The target is hemerythrin from Nautiliaceae: MELNQVAFEPMNEVHNREAEILEKLLQAIEHKEPLEEVYEEFVKDVENHFSFEQELMEKYNFFAKMPHKMEHDKILNELYELRNDLNNYEKMEKYFKEHFIPWLHNHIATMDTVTAGFFNMVGATTN

The starting antibody Fv, numbered sequentially along each chain (H: heavy, L: light; target residues have no prefix): VH: EVKLLESGPGLVQPSQTLSLTCTVSGFSLTDYIVSWVRQPPGKGLEWIAAIVPNGRSRYNSALKSRLSINRDTSKSQVFLKMNSLQTEDTAIYFCTRIDESMTFDYWGPGTMVTVSS VL: DIQMTQSPPSLSASLGDKVTITCQASQDLLSQVAWYQQKPGKAPRQLIRYASTLMLGTPSRFSGSGSGRDFSFSISNVASEDIASYYCLQSYPGLTFGAGTKLEIK

Predicted complex (target, then binder):
């Protein structure tokens, strides 16, 4: 899976890691493997991804941090609810292919792009 | 209500230093990026400098060696200095605000600066 | 440095025409392009952000499209109040305007 690159490289690193774990999850769904371990690996990665961005947005007082966080929270809540459906491969496949992946591409192309531009402008660092 | 208002000398001589002030109201300089854009008569728009919420300065690379941007957050003022003025620096200078889309959402009316002997 | 090549430099249109202005970027900008209108003697006004999203108060006859490197701005049903110069702006990263397009009405 290829994701668009943004102007702040640490975000690209986090996005690429998530794409790798998502590919593992999609393979497990397709082959109807037990999902518990790979799903929790994916949810933890998404939590780390969102925490990384949100901590920087707070540290540098990004003026659009609230709408960005709200979109992150919506996705996490959806992922937490799906824990009840780990044996429903049709629902899982539909959610990721028809909702999560399109959301991720759009989120990177809009909110993450402007957030990365801001981090670049303020000279943000990951320390 | 968001407002930006430029003030400056109007007429200056070549080799002198330009000093411009932008006074802002309706927002805090610690929350938004404030920027300068210029436009020579009959020509297009050129971004020249910005100061970001943490006080870091950013400059157009072609002009960087001659520019200095600073602020006084308690007075809601942003200051632009440009050294070694040439006649080609004759332009309207606009103070602008950059919003969450990283584009200019509010503009001052501009102040004309003429560089002439 | 990102270059923005805007064309045409000028347009002459009749009332009711559709006109299109283009900007080509030297690298992929995703959707980080805005379009500005500047009437003579006035400060610029933002019409479009994110390549295609109309700002509040922008008439629906204005539109934008494109992503990546190629962006278009169109005015359908051109009116006399549309006499202005139009500029694209990239904000990914940096802040580079196109050279502008002057629109005149015949």

Every structure here, and every gain, loss or tie, is a computational estimate rather than a measurement.

## Design 1

H:D99W replaces an aspartate in CDR-H3 that only grazes F63. The design ranks worse. It cannot be placed reliably on the target, so the new contacts are unknown, but the indole may be too bulky here.

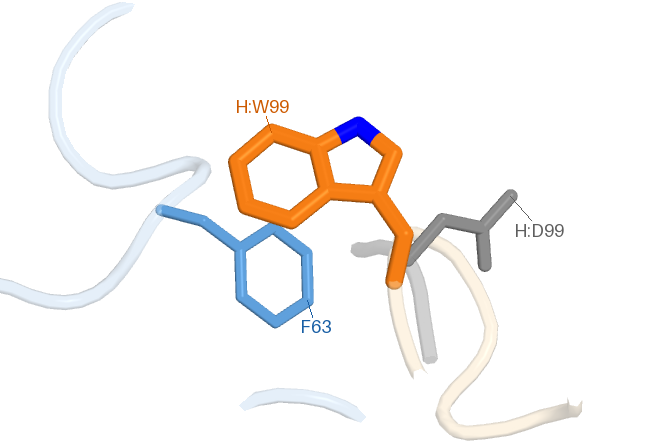
H:D99W beside F63, with the old side chain gray, the new one orange and the target blue. Dashes in these pictures mark polar contacts in a single prediction; the text follows the consensus of the predictions, so the two can differ.

## Design 2

L:Y92W changes a CDR-L3 tyrosine that hydrogen-bonds to the Q5 backbone and lies against V6, A7 and T113. This ranks worse, with an uncertain binding mode. Tryptophan stays aromatic, but probably cannot reproduce the tyrosine's fit and hydrogen-bond geometry together.

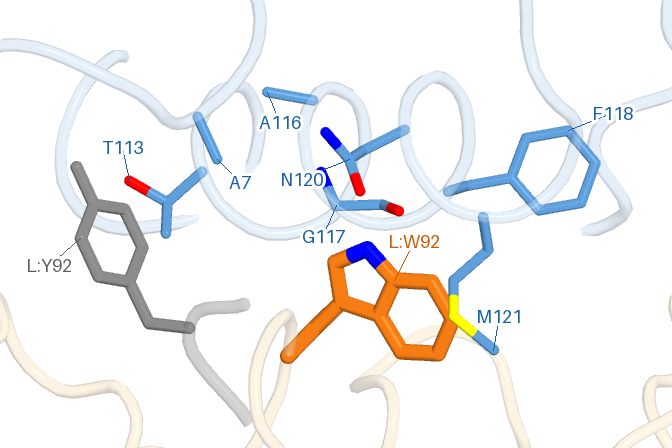
L:Y92W superposed on the earlier pose, with A7, T113 and G117 among the target residues shown.

## Design 3

H:I33R/L:L30H/L:Y92Q alters the isoleucine touching M121, the leucine against N4 and T113, and the same tyrosine. The result ranks far worse, and no dependable pose emerges. Polar groups replace largely hydrophobic ones at each site, which plausibly spoils the packing, though the individual costs cannot be separated.

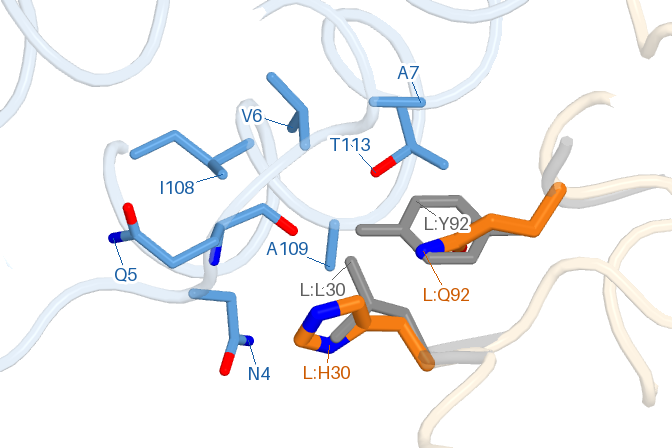
L:Y92Q and L:L30H laid onto the earlier pose near N4–A7, A109 and T113.

## Design 4

H:M102F mutates the CDR-H3 methionine nestled against V114, G117, F118 and M121 on a target helix. It ranks worse, and its placement is unresolved. A flexible methionine can follow this surface in a way a rigid ring probably cannot.

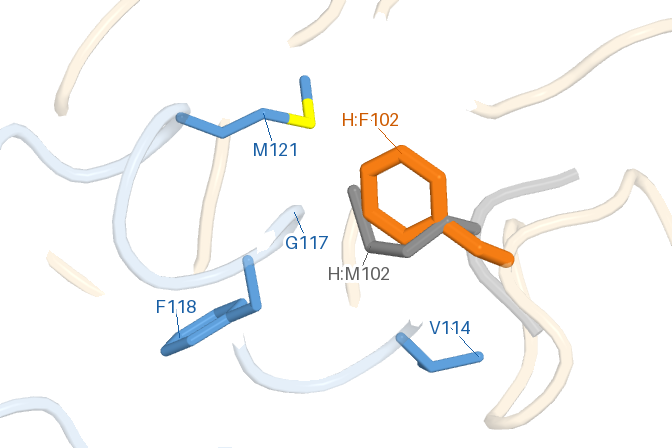
H:M102F with V114, G117, F118 and M121.

## Design 5

H:V52I/H:R56P/H:R58G reworks CDR-H2. The valine touches M121 and V122, H:R56 touches G123, and H:R58 rests on M121 while hydrogen-bonding to the N120 and M121 backbone. The combination ranks worse and gives no trustworthy pose. Losing H:R58 is one plausible cause, since arginine suits the free carbonyls at a helix end, but proline could also distort the loop.

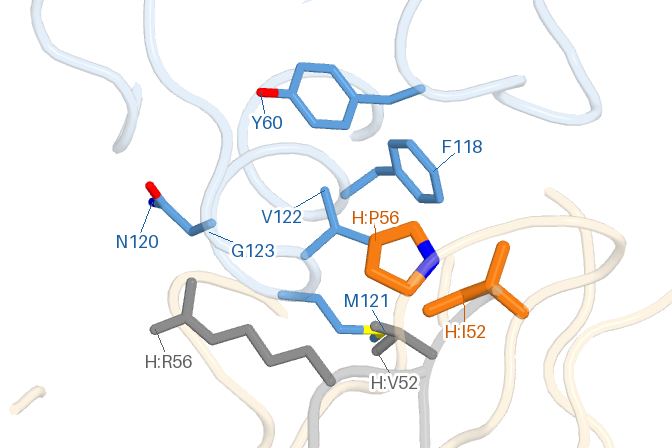
H:V52I and H:R56P near M121, V122 and G123.

## Design 6

H:P53Y/H:R56N/H:E100M replaces the proline against F118, the arginine against G123 and the CDR-H3 glutamate against F63 and A64. This design ranks far worse. With its position on the target uncertain, the contacts cannot tell us why.

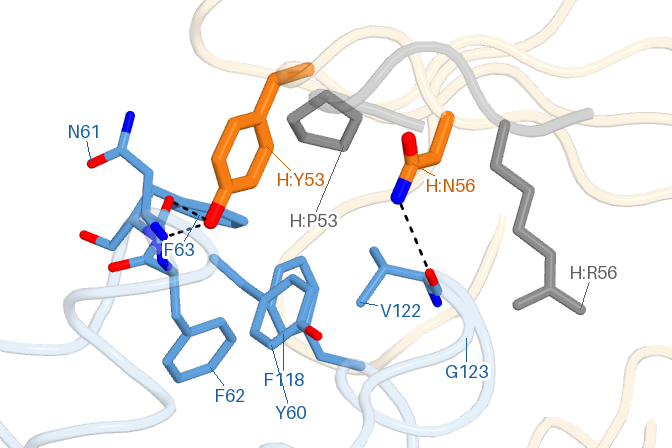
H:P53Y and H:R56N with N61, F63, F118 and G123.

## Design 7

H:E100D shortens the glutamate beside F63 and A64 while keeping its charge. Ranking worse, it too lacks a reliable pose. Charge alone is evidently insufficient, and the shorter chain may hold its carboxylate in a less comfortable place.

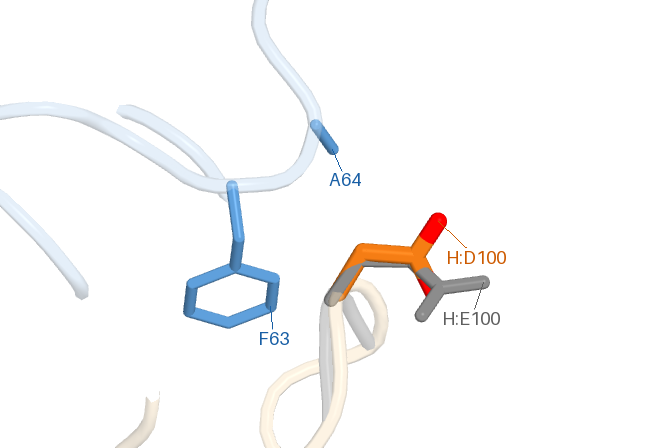
H:E100D next to F63 and A64.

## Design 8

L:L30V trims the CDR-L1 leucine that contacts N4 and T113. It ranks better and becomes the first replacement for the starting sequence as the working design. Valine keeps N4 and meets A109 instead of T113, suggesting that a compact hydrophobic group sits more easily between the N-terminal loop and the helix.

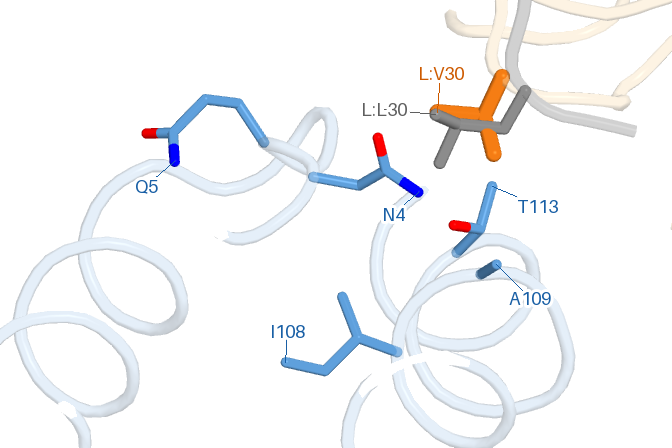
L:L30V among N4, A109 and T113.

## Design 9

H:Y32F/H:P53A/L:Y92I changes a CDR-H1 tyrosine skimming F63, the proline on F118, and the tyrosine bonded to Q5. Against the working design it ranks far worse, without a credible pose. Isoleucine has no side-chain hydrogen-bonding group, so its harm would fit design 2, although the other mutations may contribute.

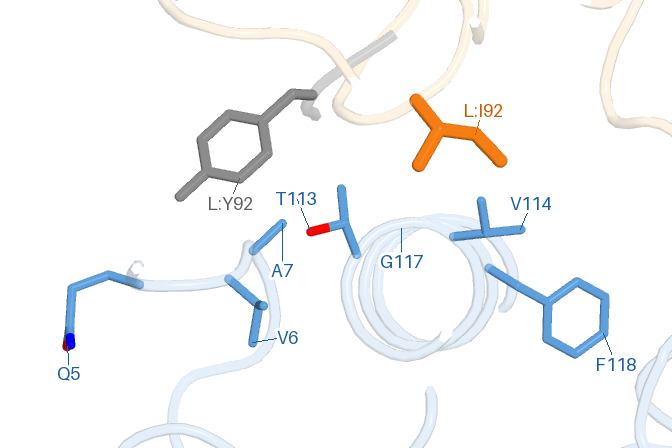
L:Y92I with Q5, V6, A7 and T113.

## Design 10

H:P53Q/L:L95F replaces the proline on F118 and a CDR-L3 leucine touching M121. The pair ranks better and is carried forward. Glutamine retains F118 and also reaches F63, while phenylalanine stays against M121. Either the longer reach or a favorable contact between ring and methionine could account for the gain.

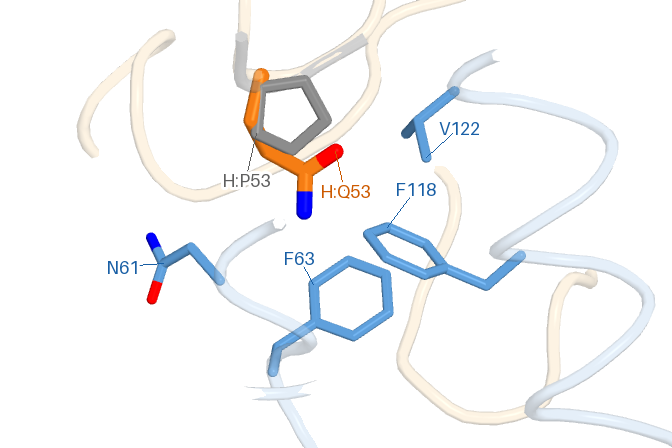
H:P53Q with N61, F63, F118 and V122.

## Design 11

H:Y32N/H:R56G/L:Y50A shrinks residues that now contact, respectively, F63, the V122–G123 turn and V114. The outcome is a far worse rank. None of the replacements holds a persistent contact, and the antibody adopts another pose. These scattered supports probably help set its orientation together.

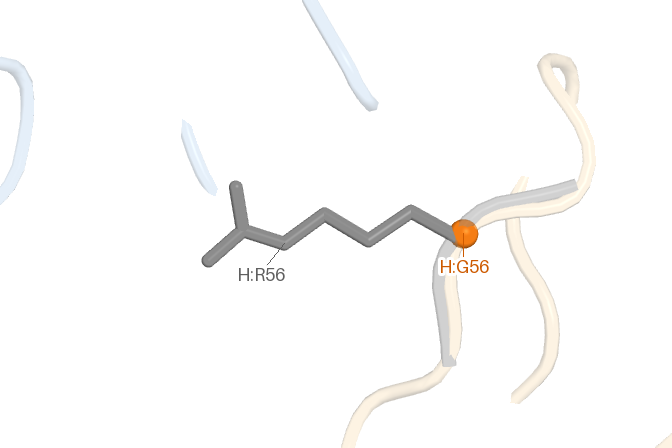
H:R56G, with the old binder laid onto the new pose and no target residue near enough to draw.

## Design 12

H:V52T/L:G94L changes the valine against M121 and V122 and a CDR-L3 glycine with no lasting target contact. This ranks better, and both mutations join the working design. Threonine, shaped much like valine, preserves the old contacts, and leucine adds one with M121. Fuller burial of that methionine is a likely explanation, though neither mutation is tested alone.

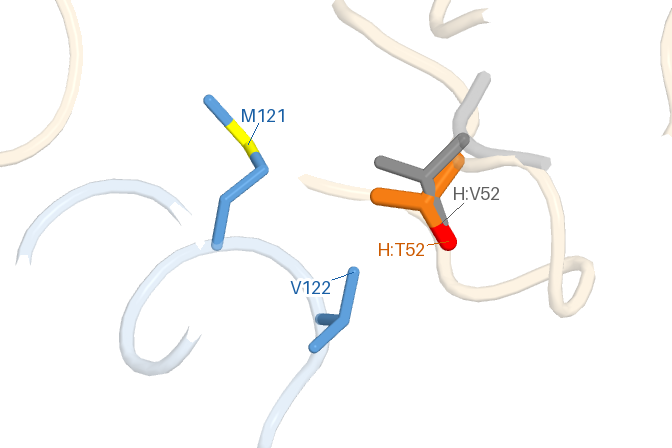
H:V52T against M121 and V122.

## Design 13

H:D31Y/H:E100S/L:V30G alters an aspartate now just brushing N61 and F63, the glutamate on F63 and A64, and the valine on N4 and A109. It ranks far worse. The heavy-chain replacements keep similar contacts, but glycine loses its hold. L:P93 settles against A7, while L:Y92 loses a hydrogen bond that the working design makes to the V6 backbone. A loosened grip on the N-terminal loop may be responsible.

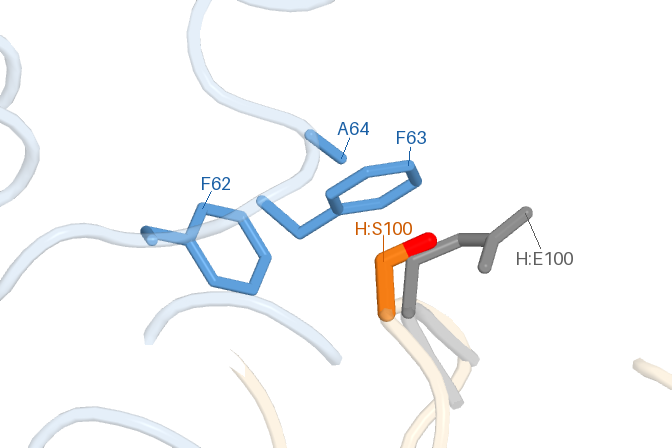
H:E100S beside F62, F63 and A64.

## Design 14

H:D99Y/L:M55L/L:P93A changes the aspartate grazing F63, a CDR-L2 methionine with no stable target contact, and a proline lightly touching A7 and N120. The design ranks better and is kept. Tyrosine now lies against F63, L:L55 still makes no stable contact, and L:A93 only brushes A7. Elsewhere H:M102 gains F63, L:Q32 gains T113 and L:Y50 gains T110, while H:E100 leaves F63 and A64. Tyrosine may supply aromatic packing where tryptophan was too large, but the credit is shared and the background differs from design 1.

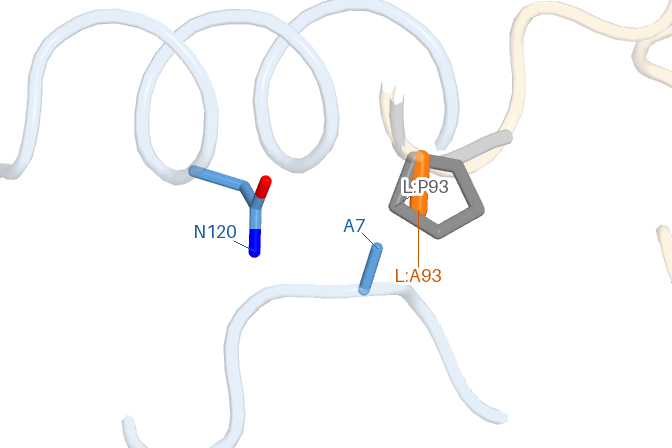
L:P93A near A7 and N120.

## What the target wants

Design 14 is the best overall, ranking far better than the start with a confidently predicted interface. It carries H:V52T/H:P53Q/H:D99Y and L:L30V/L:M55L/L:P93A/L:G94L/L:L95F.

Its sequence is: VH: EVKLLESGPGLVQPSQTLSLTCTVSGFSLTDYIVSWVRQPPGKGLEWIAAITQNGRSRYNSALKSRLSINRDTSKSQVFLKMNSLQTEDTAIYFCTRIYESMTFDYWGPGTMVTVSS VL: DIQMTQSPPSLSASLGDKVTITCQASQDLVSQVAWYQQKPGKAPRQLIRYASTLLLGTPSRFSGSGSGRDFSFSISNVASEDIASYYCLQSYALFTFGAGTKLEIK

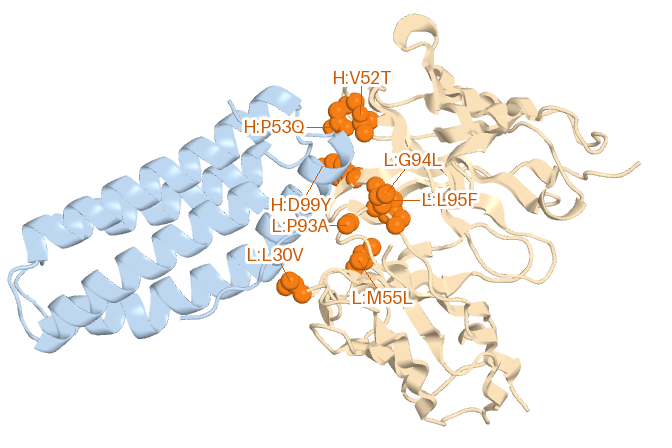
The final complex, with the target pale blue, the binder pale orange and the mutated side chains as orange spheres.

The predictions favor hydrophobic cover over the helix face bearing V114, F118 and M121. That means a flexible methionine at H:102, isoleucine at H:33 against F118, and leucine and phenylalanine at L:94 and L:95 around M121. Nearby, F63 accommodates a tyrosine at H:99, and the site between N4 and A109 prefers a compact valine at L:30.

Around this patch, they favor hydrogen bonds to exposed backbone: L:Y92 to Q5 and V6, H:Q53 to N61, H:R58 to N120 and M121, and H:N54 to V122. H:T30 and H:D31 also bond to N61, while H:R56 and L:Y50 support the edges.

The single mutations argue against tryptophan at H:99 or L:92, phenylalanine at H:102 and aspartate at H:100. Less specifically, the combinations warn against making several hydrophobic contacts polar at once, or cutting contacting side chains back to glycine or alanine.